# Antibody variants against an ABM domain-containing protein

The target is an ABM domain-containing protein from Actinomycetota: MSVVVVAVLTPKPDRRGEVRAALVEAVEATHHEPGCELYSLNENDGAFVFVERWASREALDAHLAGPVLKKLGAVFADAVVDSNVQILSPVAAGDPAKSSV

The starting antibody Fv, with heavy (HC) and light (LC) chains each numbered sequentially: VH: QVQLVQSGAEVKKPGASVKVSCKASGYTFTLFDINWVRQAPRQGLEWMGMIDRRSGATRYAQKFKDRVTMTRDTSTSTVYMELSSLRSEDTAVYYCARRKHLPYFYLIDYWGQGTLVTVSS VL: DIVMTQTPLSLSVTPGQPASISCRSSESLLNIDALNLLYWYLHKPGQPPQLLIYLASNRYSGVPDRFSGSGSGTDFTLKISRVEAEDVGVYYCMQLTEDSATFGGGTKVEIK

The predicted pose of the binder on its target:
Amino acid sequence: MSVVVVAVLTPKPDRRGEVRAALVEAVEATHHEPGCELYSLNENDGAFVFVERWASREALDAHLAGPVLKKLGAVFADAVVDSNVQILSPVAAGDPAKSSV
Amino acid sequence: QVQLVQSGAEVKKPGASVKVSCKASGYTFTLFDINWVRQAPRQGLEWMGMIDRRSGATRYAQKFKDRVTMTRDTSTSTVYMELSSLRSEDTAVYYCARRKHLPYFYLIDYWGQGTLVTVSS
Amino acid sequence: DIVMTQTPLSLSVTPGQPASISCRSSESLLNIDALNLLYWYLHKPGQPPQLLIYLASNRYSGVPDRFSGSGSGTDFTLKISRVEAEDVGVYYCMQLTEDSATFGGGTKVEIK
Repeated sequence: MSVVVVAVLTPKPDRRGEVRAALVEAVEATHHEPGCELYSLNENDGAFVFVERWASREALDAHLAGPVLKKLGAVFADAVVDSNVQILSPVAAGDPAKSSV
Repeated sequence: QVQLVQSGAEVKKPGASVKVSCKASGYTFTLFDINWVRQAPRQGLEWMGMIDRRSGATRYAQKFKDRVTMTRDTSTSTVYMELSSLRSEDTAVYYCARRKHLPYFYLIDYWGQGTLVTVSS
Repeated sequence: DIVMTQTPLSLSVTPGQPASISCRSSESLLNIDALNLLYWYLHKPGQPPQLLIYLASNRYSGVPDRFSGSGSGTDFTLKISRVEAEDVGVYYCMQLTEDSATFGGGTKVEIK
């Protein structure tokens, strides 16, 4: 069953550039991981937002236990001040081309 | 720089209440939970409860739930812990500590200086 | 309610020698995302507690590399490869979830 993740990260303002670089590197690595269907990094003035789709919960769990997240965890502990992570199930509705992530 | 500055030491009689303050500075107050932890003489650290960063909702350890009240004032970036019906075994140093929300885990990274509360007859 | 049990209760260590502290939880500390929610703190006299290790094995920023954490599930270990005078104090393991925290009973480390 497909799994959707939305993760909002608030960096320390003076560490935003460092965090952004680490997240970009993580995107490139994550795109090679089995079951990664979408791993999209987005931003505004105060936050970074991931929108992700994984083929299964098992694929997400492997990602979370893997080297990309271990490396990011150190950056998060030092340079991120807040986060909100939502692990979601898709709701089938309307036109699939417009309603799926 | 992050600071959590607590109110000064207190001496109380059994049956009284105490209210300890914890003023935060150097960070965005509403992004971090505040936890309270105490240490009685010659004893270990004991978690008392927490207040949620956004809603102000509280969670209390079962041992204290009937006697503790945690509140906050977001306009002054201050959290309060009130412990009622004090007993001699409540003599302890009381700490506030902030809790950061990280992806998939939490981190308590900064602590106040501690407030000694002495309960004696 | 999770019970955290530390051993030993105290250690007297010759400077430069290793130290090892064990922590056992009554329940597995692996969360649904396969992270061990286990932390180590050092509480020095006259100071607030300071974070050493998060998620069982990760050193917090500024913590010397002579400190290392290991373990998974219910059994965890903190090692100090060479104890220094500044390492004196009481070490606590802690579990931390969304709704609660629980400390171990503590392990006092002294220099002999």

All structures and binding outcomes here are computed rather than measured.

## The light chain and heavy-chain loops

Q: Is there any predicted binding penalty from LC Asp33Ala, in CDR-L1?

A: None; it is a large gain, and the mutation is carried forward. The aspartate forms a salt bridge with target Arg57, but also lies near the negative Asp61 and against the nonpolar Leu64. Alanine keeps only the Leu64 contact, which suggests that a charge here costs more than the salt bridge returns.

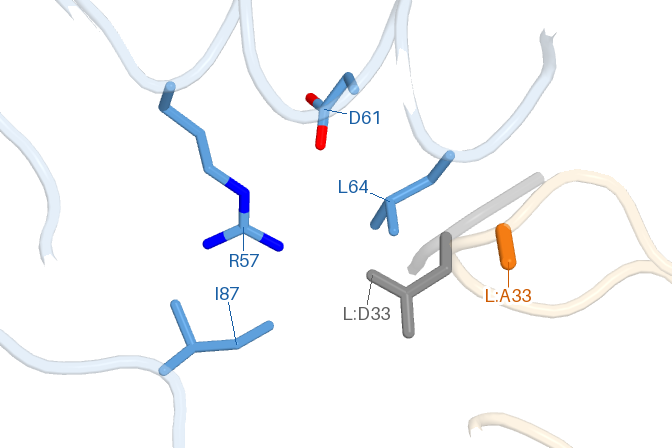
LC Asp33Ala, with the old side chain in gray, the new one in orange, and target Arg57, Asp61 and Leu64 in blue. In every panel, a dashed line is a polar contact in that particular model; a bond that most other predictions lack is treated as absent in the text.

Q: Is HC Tyr104Ile, in CDR-H3, predicted to be favourable or unfavourable for binding?

A: Strongly unfavourable compared with the best design so far. Tyrosine spans a hydrophobic patch of target Leu64, Leu69 and Val85. Isoleucine keeps both leucines but loses Val85, probably for lack of reach. HC Lys100 also loses its contact with target Val81.

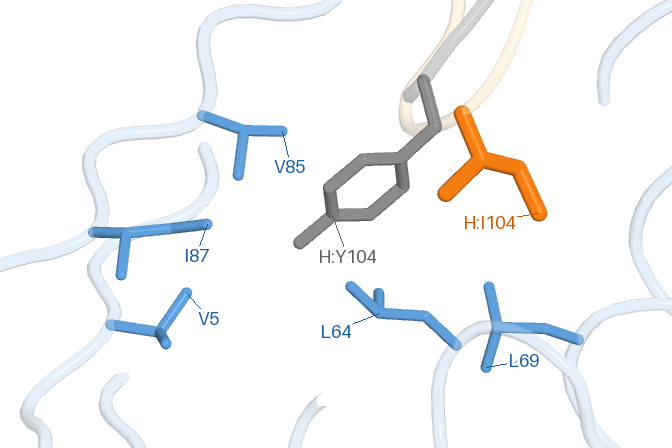
HC Tyr104Ile, with target Leu64, Leu69 and Val85.

Q: Does HC Arg53Asn, in CDR-H2, leave predicted binding increased, decreased or unchanged?

A: Greatly decreased. Arginine forms a salt bridge with target Asp82 and a hydrogen bond to the Ser83 backbone. The variant cannot be placed reliably on the target, but a short, neutral asparagine seems unlikely to do both jobs.

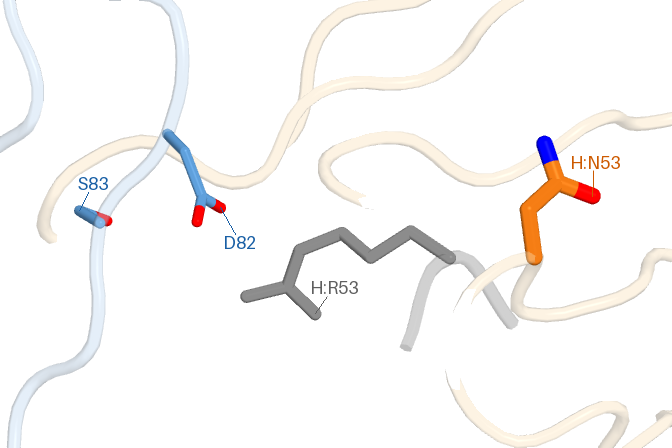
HC Arg53Asn laid onto the earlier design's pose, with target Asp82 and Ser83.

Q: Does the framework mutation LC Tyr54Arg carry a predicted binding penalty?

A: Yes, a large one. Tyrosine rests against target Ala77, a small nonpolar residue in a helix that offers a positive charge no partner. That mismatch is only a possible cause, since the variant's binding mode is uncertain.

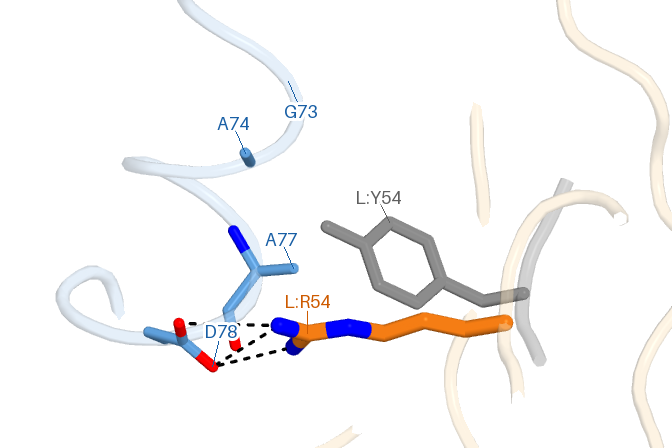
LC Tyr54Arg, with target Ala74, Ala77 and Asp78.

Q: Is HC Leu31Tyr, in CDR-H1, expected to help or hinder binding?

A: It helps, and joins LC Ala33 in the best design so far. Leucine touches only target Asp82, whereas tyrosine also reaches Thr10 and Val81. The broad ring probably covers these strand residues more fully.

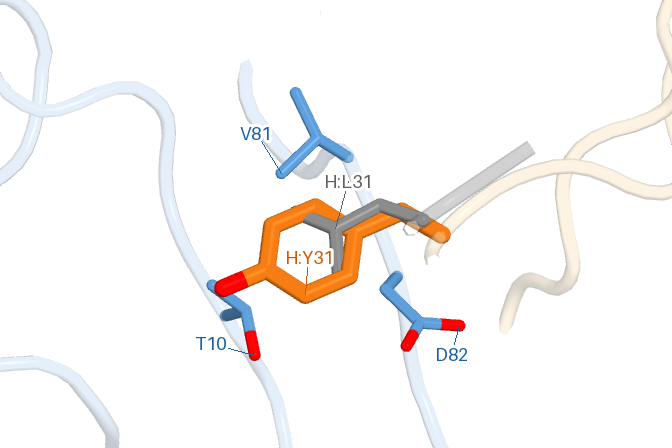
HC Leu31Tyr, with target Thr10, Val81 and Asp82.

Q: Does modelled binding rise, fall or hold with LC Ala33Met?

A: It falls sharply. Methionine keeps alanine's contact with target Leu64 and adds Leu69, but neighbouring LC Ala34 loses target Ala65. The longer side chain may displace the loop, so an added contact need not mean a better fit.

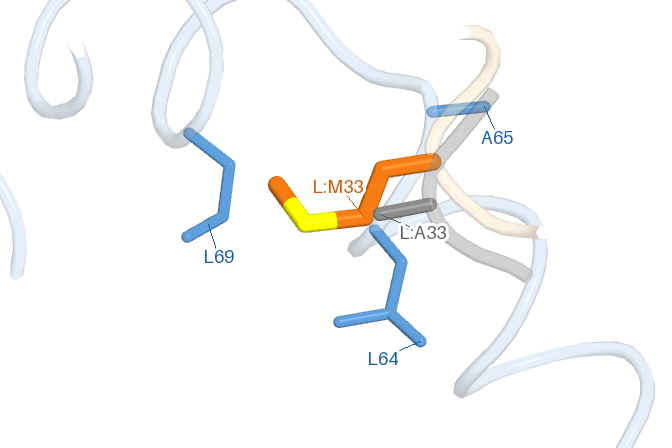
LC Ala33Met, with target Leu64, Ala65 and Leu69.

## The middle of CDR-H3

Q: Is any binding penalty expected from HC Phe105Ile?

A: Yes, a severe one. Phenylalanine lies against target Gly73, where the absence of a side chain can let a flat ring approach the helix. Branched isoleucine may fit that surface poorly, though the modelled complex is too uncertain to confirm it.

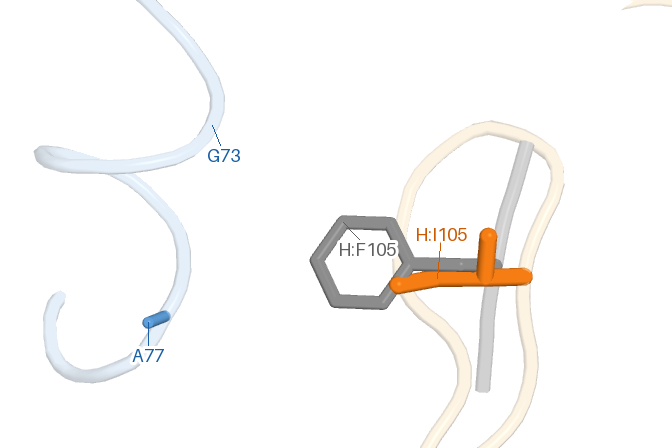
HC Phe105Ile, with target Gly73 and Ala77.

Q: Is HC Leu102Met favourable or unfavourable for computed binding?

A: Very unfavourable. Leucine nestles against target Phe76, Ala77 and Val80, while its backbone hydrogen-bonds to Ser83. The variant has no dependable placement to compare. Since methionine is also hydrophobic, leucine's shape appears to matter.

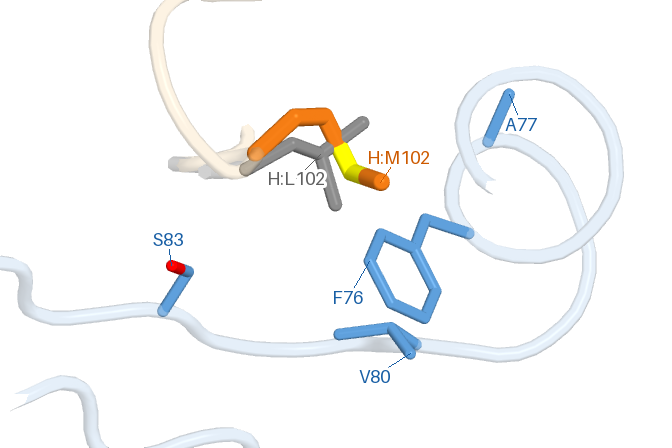
HC Leu102Met, with target Phe76, Ala77, Val80 and Ser83.

Q: Does HC Leu102Asp increase predicted binding, decrease it or leave it alone?

A: It decreases it greatly, and again the arrangement of the complex is unresolved. Aspartate branches like leucine but is shorter and charged. Burying it against target Phe76, Ala77 and Val80 would probably strip away its water with little in return.

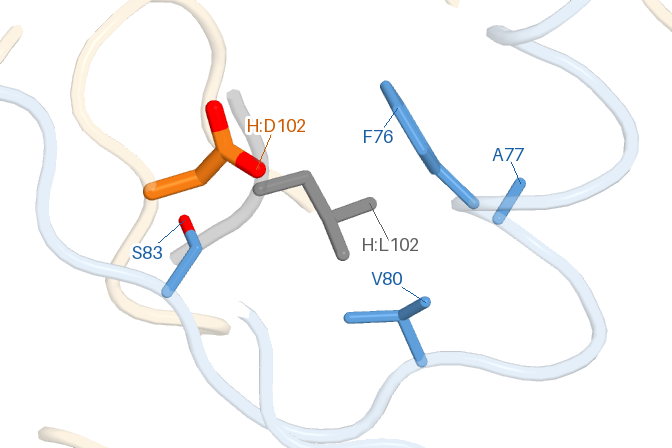
HC Leu102Asp laid onto the earlier design's pose, with target Phe76, Ala77 and Val80.

Q: Does HC Tyr104Met cost anything in predicted binding?

A: Yes, there is a penalty. Of tyrosine's partners, methionine retains target Leu64 and loses Leu69 and Val85. The hydrogen bond from the HC Leu102 backbone to target Ser83 also disappears. A flexible chain may support this loop less well than a rigid ring.

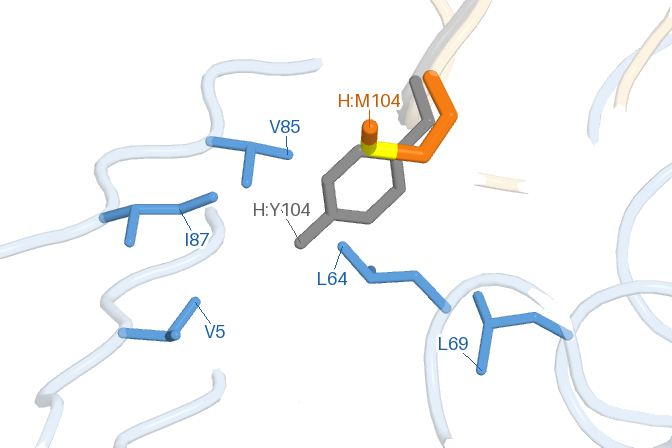
HC Tyr104Met, with target Leu64, Leu69 and Val85.

## CDR-H2 and CDR-L1

Q: With HC Tyr31 now present, is HC Arg53Asn predicted to favour or disfavour binding?

A: It strongly disfavours it, as in the earlier trial. Asparagine makes no consistent contact, so this position gives up its salt bridge to target Asp82 and its bond to the Ser83 backbone. HC His101 gains a hydrogen bond to that backbone, apparently too little to compensate.

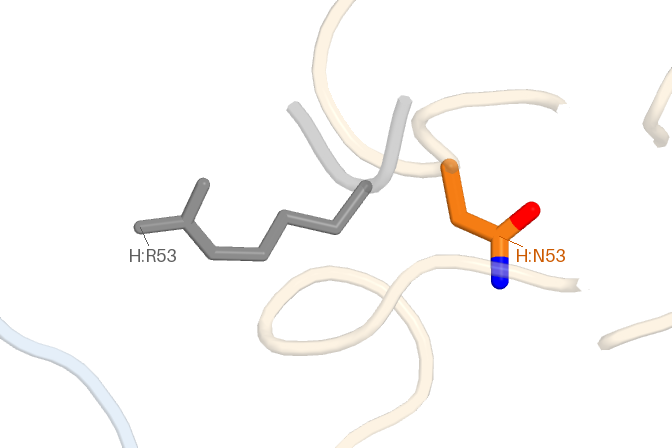
HC Arg53Asn, with the old binder laid onto the new pose and no target residue near enough to draw.

Q: Is computed binding higher, lower or unchanged with LC Ala33Asp?

A: Much lower. Restoring aspartate restores the salt bridge with target Arg57, and the Leu64 contact persists. No close approach to target Asp61 appears this time, so repulsion alone is an incomplete explanation. The cost of holding a charge against Leu64 would fit both comparisons.

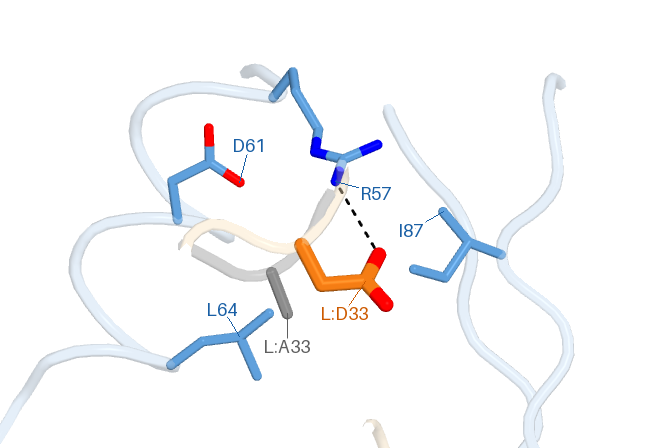
LC Ala33Asp, with the old binder laid onto the new pose, and target Arg57, Asp61 and Leu64.

Q: Is there any modelled binding penalty from LC Leu35Phe?

A: None; it is a bonus, and the mutation is kept alongside LC Ala33 and HC Tyr31. Leucine has no lasting contact with the target, while phenylalanine reaches target Leu69. HC Phe105 also gains target Phe76, suggesting that the larger ring tightens the surrounding hydrophobic packing.

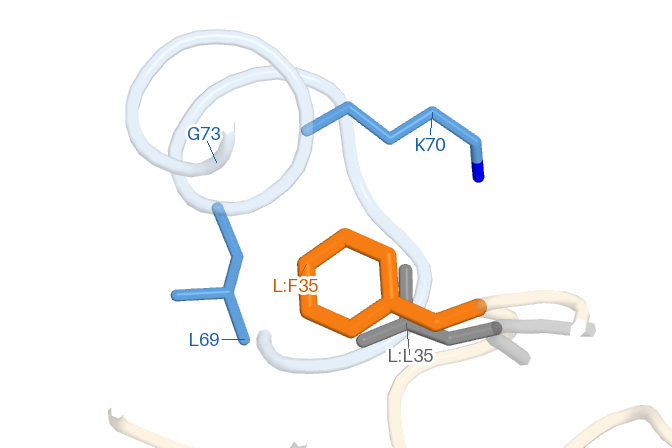
LC Leu35Phe, with target Leu69, Lys70 and Gly73.

## CDR-H3 beside the target's helices

Q: Is HC Tyr104Thr expected to be favourable or unfavourable for binding?

A: Highly unfavourable. Threonine only grazes target Leu64 and misses Leu69 and Val85, so it seems too small for the patch. The HC Leu102 backbone loses its bond to target Ser83, and LC Phe35 loses target Leu69. A new contact between LC Ile32 and target Asp61 does not make up the difference.

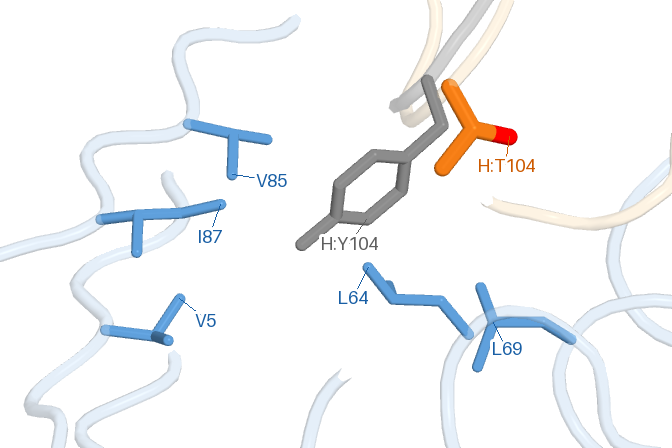
HC Tyr104Thr, with target Leu64, Leu69 and Val85.

Q: Does HC Tyr104Phe raise, lower or preserve predicted binding?

A: It leaves it about the same, and tyrosine stays in the best design so far. Phenylalanine keeps the contacts with target Leu64, Leu69 and Val85. Taken with the isoleucine, methionine and threonine trials, this suggests that the ring does the work and the hydroxyl adds little.

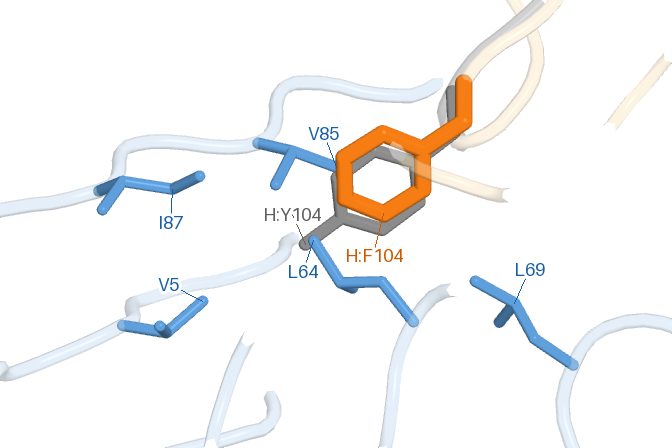
HC Tyr104Phe, with target Leu64, Leu69 and Val85.

Q: Is a binding penalty predicted for HC Phe105His?

A: Yes, a large one. Phenylalanine sits against target Gly73 and Phe76, whereas histidine holds no stable contact, and HC Leu102 loses target Ala77. Histidine's ring is probably too small or too polar for this surface.

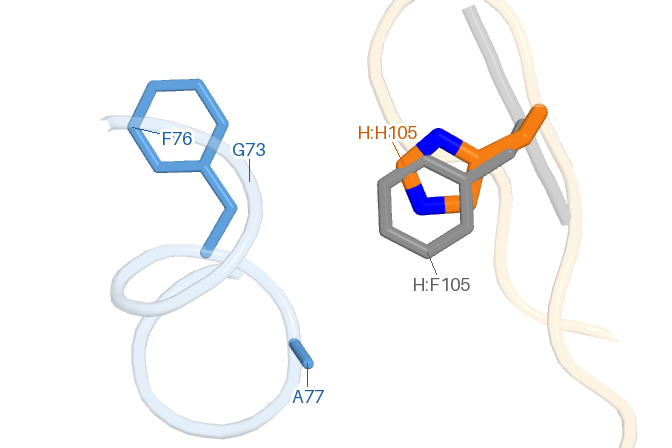
HC Phe105His, with target Gly73, Phe76 and Ala77.

## The whole interface

The best design overall combines LC Asp33Ala, HC Leu31Tyr and LC Leu35Phe. Its interface is modelled with confidence, and its predicted binding is far better than that of the starting design.

Its sequence: VH: QVQLVQSGAEVKKPGASVKVSCKASGYTFTYFDINWVRQAPRQGLEWMGMIDRRSGATRYAQKFKDRVTMTRDTSTSTVYMELSSLRSEDTAVYYCARRKHLPYFYLIDYWGQGTLVTVSS VL: DIVMTQTPLSLSVTPGQPASISCRSSESLLNIAAFNLLYWYLHKPGQPPQLLIYLASNRYSGVPDRFSGSGSGTDFTLKISRVEAEDVGVYYCMQLTEDSATFGGGTKVEIK

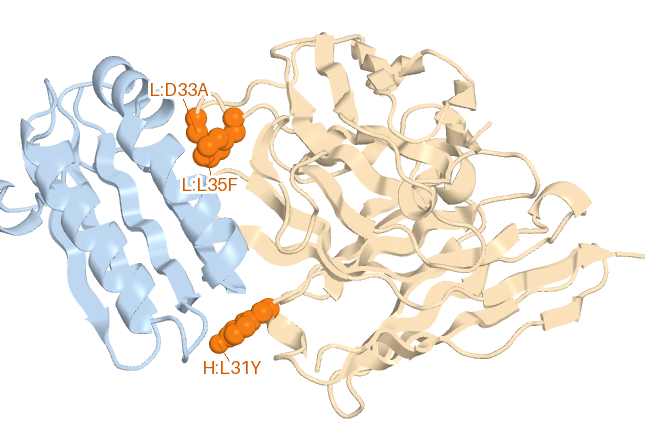
The final complex, with the target in pale blue, the binder in pale orange, and LC Ala33, LC Phe35 and HC Tyr31 as orange spheres.

The predictions favour a hydrophobic core built on CDR-H3: leucine at HC 102 against target Phe76, Ala77 and Val80; tyrosine or phenylalanine at HC 104 across target Leu64, Leu69 and Val85; and phenylalanine at HC 105 against target Gly73 and Phe76. Beside that core, they favour small, neutral LC Ala33 at target Leu64, LC Phe35 at target Leu69 and LC Tyr54 at target Ala77.

Along the target's strands, they favour HC Tyr31 over target Thr10, Val81 and Asp82, and the long, positive HC Arg53 bonding to target Asp82 and Ser83. HC Arg54, HC Lys100 and HC His101 add polar contacts nearby, though no trial tests them.

The predictions argue against aspartate or methionine at LC 33 and HC 102, asparagine at HC 53, arginine at LC 54, and smaller or non-aromatic replacements at HC 104 and HC 105. On this target, a hydrophobic side chain appears to help only when its size and shape also fit.